# Fitting a minibinder to an acidic, partly nonpolar toxin surface

The site posed a mixed chemical problem: nonpolar side chains, which favor burial, lay beside acidic ones, which are costly to take out of water without a polar partner. This mostly helical surface belonged to a type II toxin-antitoxin system RelE/ParE family toxin from Betaproteobacteria, and the binder was a 93-residue helical miniprotein.

Target sequence: MLARLIYAAQALADLERLTDFLVDTEPAAALGTVELIEEAVAILQNHPLIGRPAEHGLRELVISRGRTGYVALYAFEEAQDCVLILAIRHQREAGYGASGYGV

Starting binder sequence: SKEDDIIIEGFLEFAKRVARKVESIALGLVKILLRIFIKIGIKFRKNPLIAKMVPVLERILAAAESGKYTKKELKKIVEEGVEELEKEIKEAQ

The predicted pose of the binder on its target:
């Protein structure tokens, strides 16, 4: 049975922000970025614990392909069998956006 | 060009995936993904086929944003969009 996958509003905004960065400079790569992140995050539905532990009981999934890398911050709510995607950043960013989940 | 072909195939594959999963996917995610694909399509509008595909995606987004449709009704709207995209692709080649 697969866990439910939910994107928080900040994670949706992050996905748009990250692809907007590429749309002007590398438009075909923007499409590839969407596919990369979606496919990687979907893996958590069957394997919710593969991300590395982060602060406050959260986890991070490292998502990379060649030189391109992203990190998704998520929670696994075991009682509800739910993976909540909280934020997404480029691996070179210092933290997550204005969500307050920065660590 | 080959980049254009990748974009065209990506748009069709995306629309088909939405049609299959719209009842299980959060509507917020569908809307964001549609916006991203529309932005990409606008950048590639010099290609006449991509220019024709953009309005199809825009109609699906407008339907999703309207709040007027159940997920089952939205599924049918997306399926009609997929048929339109397939027809445009076939007519172009």
């Amino acid at each position: 049975m697969l866990a439910r996958l939910i994107y928080a509003a900040q994670a949706l905004a992050d996905l748009e922000r990250l692809t907007d960065f590429l749309v002007d400079t590398e438009p075909a790569a923007a499409l590839g970025t969407v596919e990369l992140i979606e496919e990687a995050v979907a893996i958590l539905q069957n394997h919710p614990l593969i991300g590395r532990p982060a602060e406050h009981g959260l986890r991070e999934l490292v998502i990379s392909r060649g030189r391109t890398g992203y990190v998704a911050l998520y929670a696994f709510e075991e009682a509800q069998d739910c993976v909540l995607i909280l934020a997404i950043r480029h691996q070179r960013e210092a933290g997550y956006g204005a969500s307050g989940y920065g660590v | 060009s080959k980049e254009d072909d990748i974009i065209i195939e990506g748009f069709l594959e995306f629309a088909k995936r939405v049609a299959r999963k719209v009842e299980s996917i959060a509507l917020g995610l569908v809307k964001i993904l549609l916006r991203i694909f529309i932005k990409i399509g606008i950048k590639f509008r010099k290609n006449p086929l991509i220019a024709k595909m953009v309005p199809v995606l825009e109609r699906i987004l407008a339907a999703a944003e309207s709040g007027k449709y159940t997920k089952k009704e939205l599924k049918k709207i997306v399926e009609e969009g997929v048929e339109e995209l397939e027809k445009e692709i076939k007519e172009a080649q």

All structures were predicted, and each outcome came from comparing computed interfaces rather than from measurement. Every candidate was made from, and judged against, the parent sequence, meaning the best design up to that point.

## 1. Binder positions 28 and 43

With G to R at position 28 and K to L at position 43, predicted affinity fell sharply. On binder helix 2, G28 had grazed target L12, while K43 had rested against target V23 and formed a salt bridge with target D24. The candidate could not be placed reliably. Added bulk, lost charge or both may have been responsible.

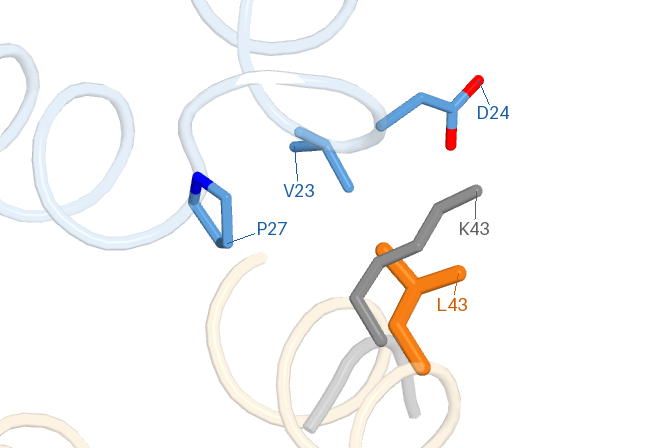
K to L at position 43 near target V23, D24 and P27, with the old side chain gray, the new one orange and target residues blue. In every panel, a dashed line is a polar contact in that particular model; some don't hold up in repeat predictions, and the text doesn't count them.

## 2. Binder position 43

K to N at position 43 gave a poorer predicted binder. Again, no trustworthy binding arrangement emerged. Asparagine is short and neutral, so the loss of lysine's reach and its pairing with target D24 was a plausible cause. The starting design remained the parent sequence.

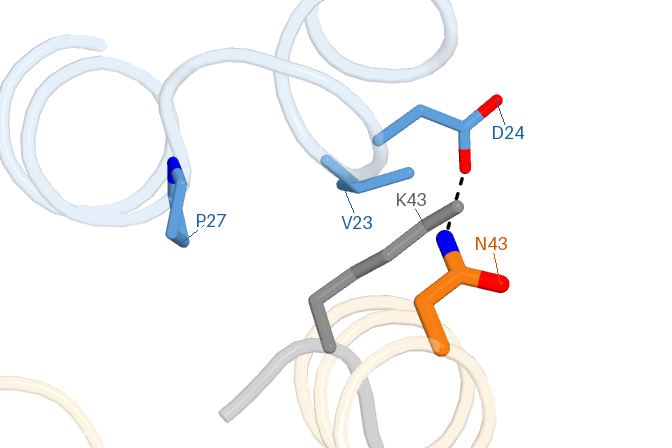
K to N at position 43, with target V23, D24 and P27.

## 3. Binder position 37

F to A at position 37 was computed to be favorable. The phenylalanine on helix 2 had touched target L31 and V34; alanine kept only L31. On binder helix 1, F14 now met target L31, R17 switched its salt bridge from target E38 to E35, and K21 paired with target E38. Binder E13 also no longer sat near the like charge of target E35. Removing the ring may have let both helices settle better, and A37 entered the parent sequence.

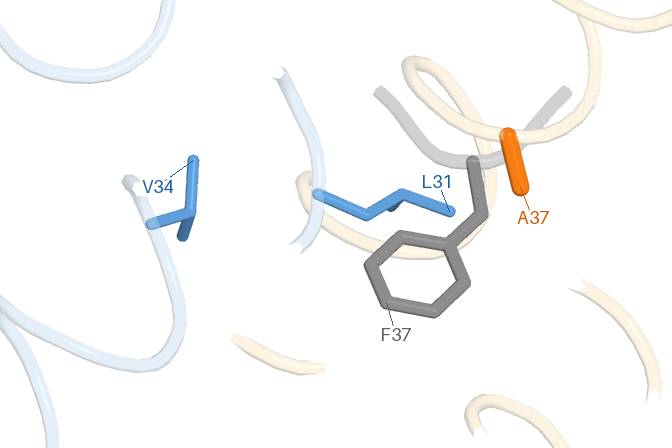
F to A at position 37, with target L31 and V34.

## 4. Binder position 29

Predicted affinity fell with L to R at position 29. This helix 2 leucine had lain against target Y7 and E38. Arginine formed a salt bridge with E38 but left Y7, and binder K21 and R35 lost their bridges to target E38 and E16, respectively. The new ion pair apparently did not repay those losses, and leucine stayed.

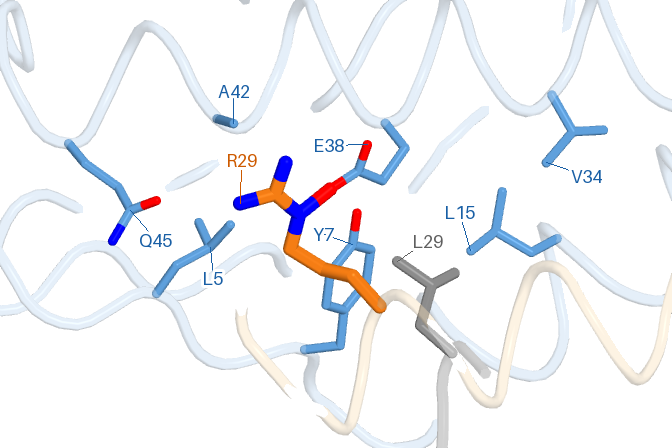
L to R at position 29, with target residues including Y7, V34 and E38.

## 5. Binder position 87

K to E at position 87 left predicted affinity about the same. Neither side chain made steady contact with the target from this site on helix 4, which probably explained why reversing the charge mattered so little. Binder R35 lost its salt bridge to target E16 without evident cost. The mutation was not kept.

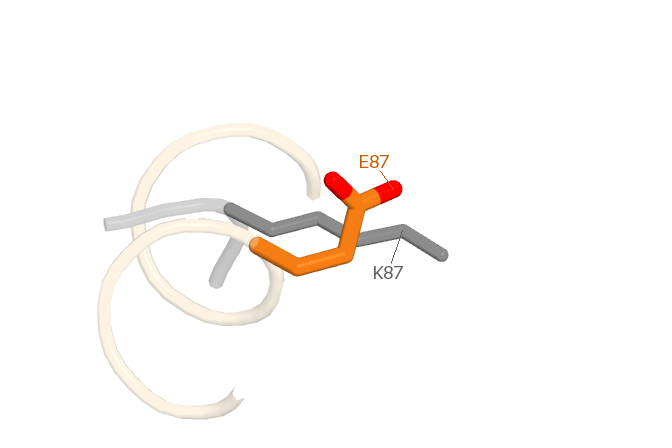
K to E at position 87, with no target residue close enough to draw.

## 6. Binder position 39

K to H at position 39 was computed to be unfavorable. Lysine on helix 2 had formed a salt bridge with target D20, whereas histidine leaned on target V23. Being shorter and mostly uncharged at neutral pH, histidine was probably a poor substitute beside this acidic patch. The parent sequence kept K39.

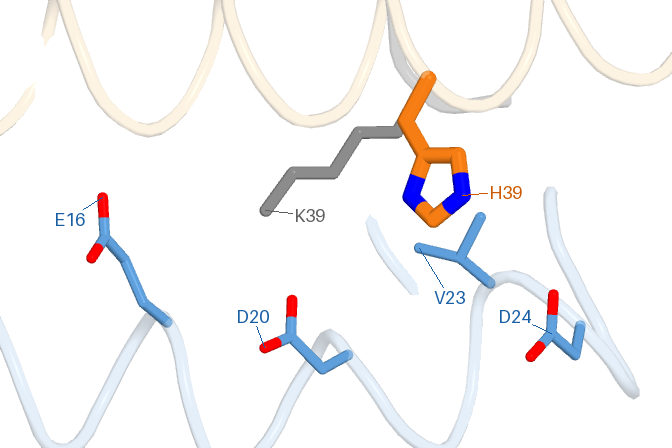
K to H at position 39, with target E16, D20, V23 and D24.

## 7. Binder position 17

R to K at position 17 made essentially no difference to predicted binding. Lysine preserved the salt bridge from helix 1 to target E35, though not arginine's packing against that residue. The positive charge seemed to matter more than the group carrying it. R17 stayed.

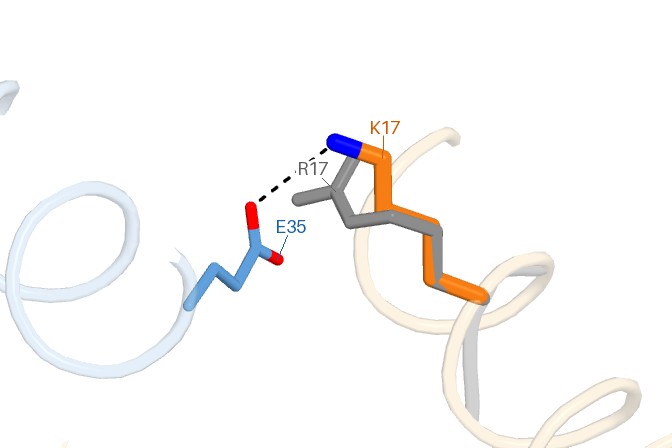
R to K at position 17, with target E35.

## 8. Binder position 36

Predicted affinity held roughly level after I to K at position 36. Isoleucine on helix 2 had contacted target T19, A30 and L31. Lysine lay along target E16, T19 and V23, formed salt bridges with E16 and D20, and hydrogen-bonded to the E16 backbone. These polar gains may have just offset the lost nonpolar contacts and the cost of partly burying a charge. The parent sequence was unchanged.

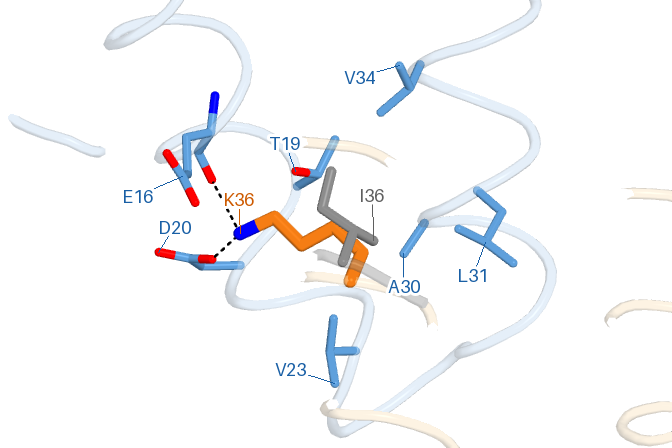
I to K at position 36, with target residues including E16, T19, D20 and V23.

## 9. Binder position 36

I to W at position 36 produced a much poorer predicted binder. The modelled complex was too uncertain to show where tryptophan went. Its large, rigid ring probably could not fit the space beside target T19, A30 and L31, whereas flexible lysine had been able to turn elsewhere. The mutation was dropped.

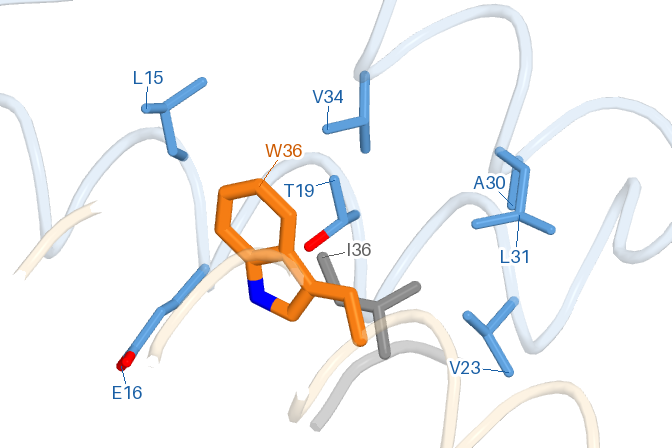
I to W at position 36, with target residues including T19, A30 and L31.

## 10. Binder position 37

A to V at position 37 lowered predicted affinity. Valine touched target L31 as alanine had, but binder F14 and I36 both lost contact with that leucine. Even a modest branched side chain may have held its neighbors away from the target, consistent with the earlier preference for alanine over phenylalanine. A37 was retained.

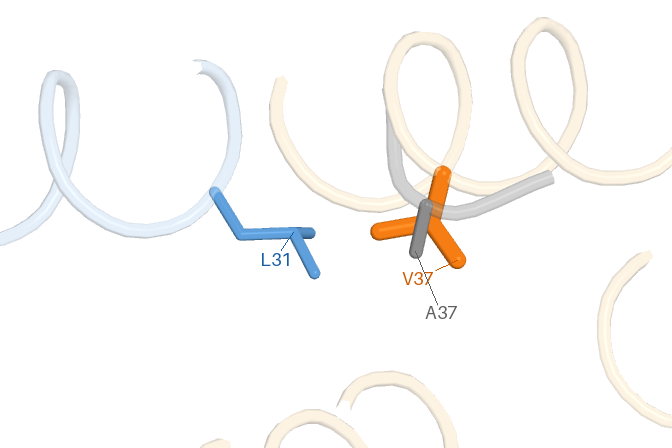
A to V at position 37, with target L31.

## 11. Binder positions 32 and 44

Together, I to M at position 32 and F to I at position 44 were computed to be strongly unfavorable. Along binder helix 2, I32 had rested on target L12 and F44 on target P27. No dependable complex was obtained, so the contacts could not explain the loss, and neither mutation could be singled out. Both were discarded.

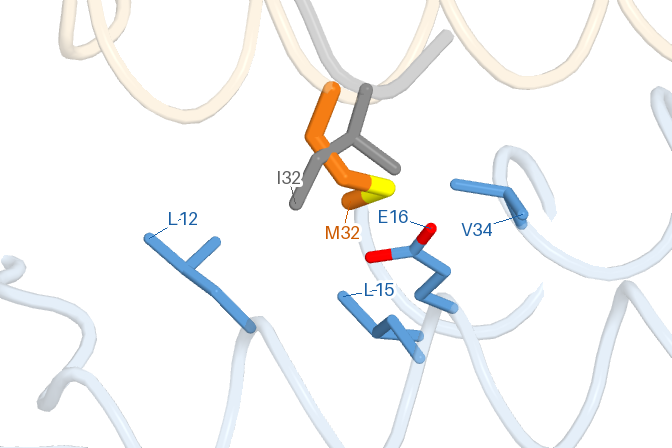
I to M at position 32, with target L12, L15, E16 and V34.

## 12. Binder positions 33 and 40

With L to M at position 33 and I to V at position 40, predicted affinity rose sharply. On helix 2, methionine kept leucine's contact with target V34, while the smaller valine met target P27 in place of V23 and L31. Binder E3 and K43 gained contacts with target A28 and V23, respectively, and binder I36 left target L31. Flexibility at one site and less bulk at the other may have seated the helix better, but their contributions were not separated. Both joined the parent sequence.

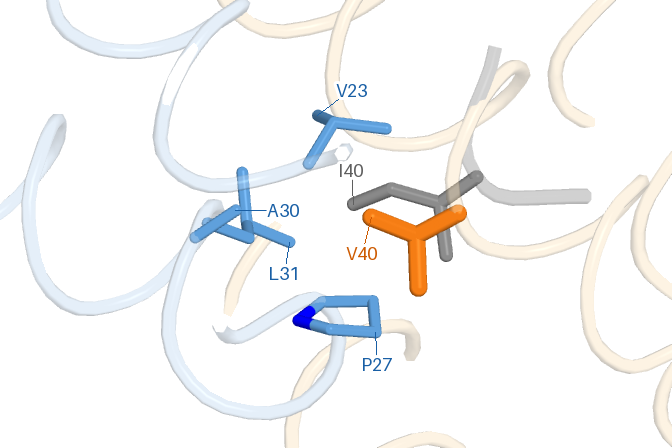
I to V at position 40, with target V23, P27, A30 and L31.

## 13. Binder positions 21 and 44

K to Q at position 21 combined with F to I at position 44 gave a poorer predicted binder. On helix 1, glutamine only brushed target E38, as lysine had in this parent sequence; on helix 2, isoleucine still met target P27. Packing shifted elsewhere, and binder R17 lost its salt bridge to target E35. Losing a positive charge or an aromatic face against proline could each have hurt. Neither mutation was tested alone, and neither was kept.

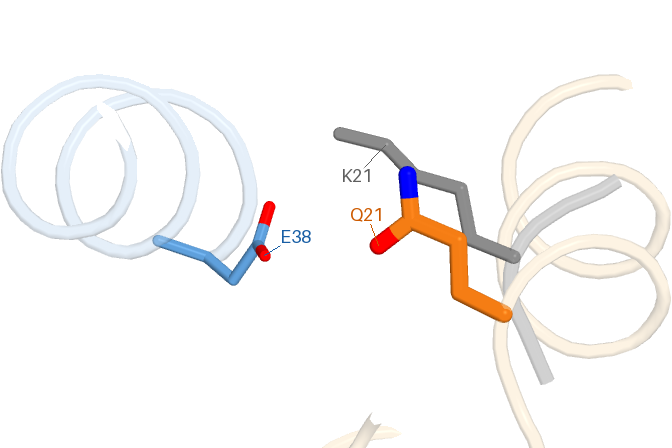
K to Q at position 21, with target E38.

## 14. Binder position 37

Predicted affinity fell steeply with A to W at position 37. Tryptophan still touched target L31, but helix 1 lost contacts: binder E3 and I7 left target A28, and binder F14 left target L31. As with phenylalanine and valine, extra bulk here seemed to prop the partners apart. Alanine stayed.

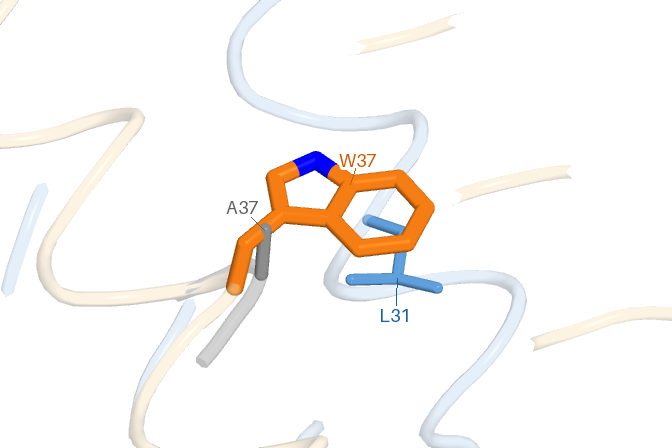
A to W at position 37, with target L31.

## 15. Binder position 36

I to T at position 36 yielded a much better predicted binder. Isoleucine had contacted target T19, V23 and A30; threonine kept T19 and A30 and added a hydrogen bond to T19. Binder I7 reached target P27, binder K21 met target E35, and binder R17 hydrogen-bonded to the backbone of target L31. Meanwhile, binder F14 and A37 lost their packing against that leucine, and binder E3 left target A28. A compact side chain with a partner for its hydroxyl appeared to suit this spot, and T36 was carried forward.

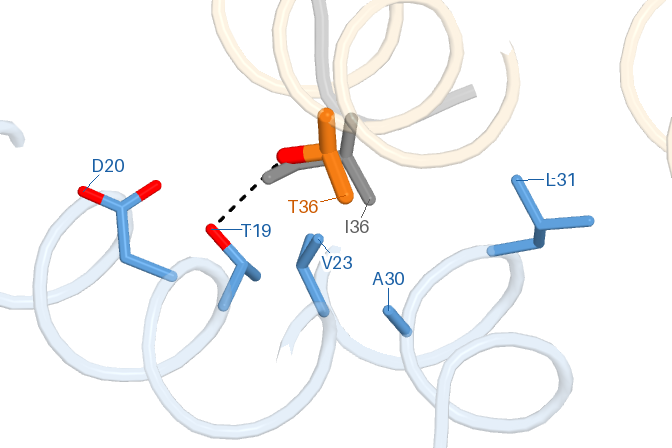
I to T at position 36, with target residues including T19, V23 and A30.

## 16. Binder position 14

F to E at position 14 was computed to be favorable. The helix 1 phenylalanine had by now only skimmed target L31. Glutamate lay against L31 and hydrogen-bonded to the backbone of target G32. Binder I32 gained contact with target L15, while binder F11 lost its packing and R17 its backbone hydrogen bond with target L31. Trading an underused ring for a specific polar contact probably outweighed adding negative charge near an acidic surface. E14 was kept.

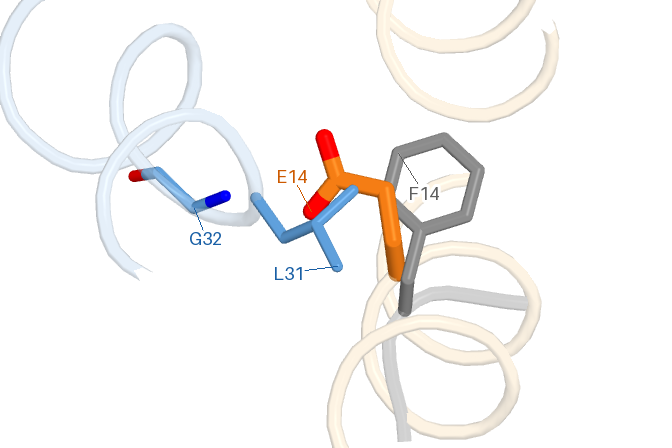
F to E at position 14, with target L31 and G32.

## The best design and what the predictions favored

Candidate 16 was the best overall, a far better predicted binder than the start. It carried F to E at position 14, L to M at position 33, I to T at position 36, F to A at position 37 and I to V at position 40.

Final binder sequence: SKEDDIIIEGFLEEAKRVARKVESIALGLVKIMLRTAIKVGIKFRKNPLIAKMVPVLERILAAAESGKYTKKELKKIVEEGVEELEKEIKEAQ

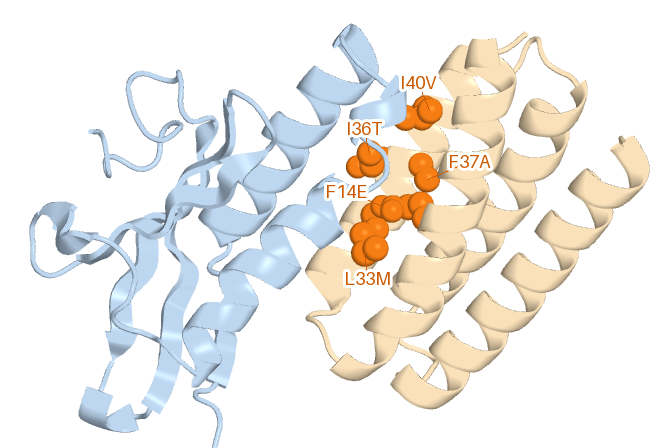
The whole final complex, with the target pale blue, the binder pale orange and side chains that differ from the start as orange spheres.

In this confidently modelled interface, binder helix 2 supplied most of the nonpolar contact. Binder L29, I32 and M33 covered the target patch of Y7, L12, L15 and V34, while binder V40 and F44 gathered around target P27. Between these groups, the predictions favored small side chains: alanine at position 37, and at position 36 a threonine hydrogen-bonded to target T19.

Around the edges, they favored long, positive side chains. Binder R17, R20 and K21 faced target E35, E38 and E39, and binder R35 and K39 faced target E16 and D20. Binder K43 ended up hydrogen-bonded to the backbone of target V23 and D24. An acid was favored at position 14, where it also found a backbone partner.

The predictions argued against enlarging binder A37, placing tryptophan at position 36, putting arginine in place of L29, or replacing K39 or K43 with shorter, largely neutral residues.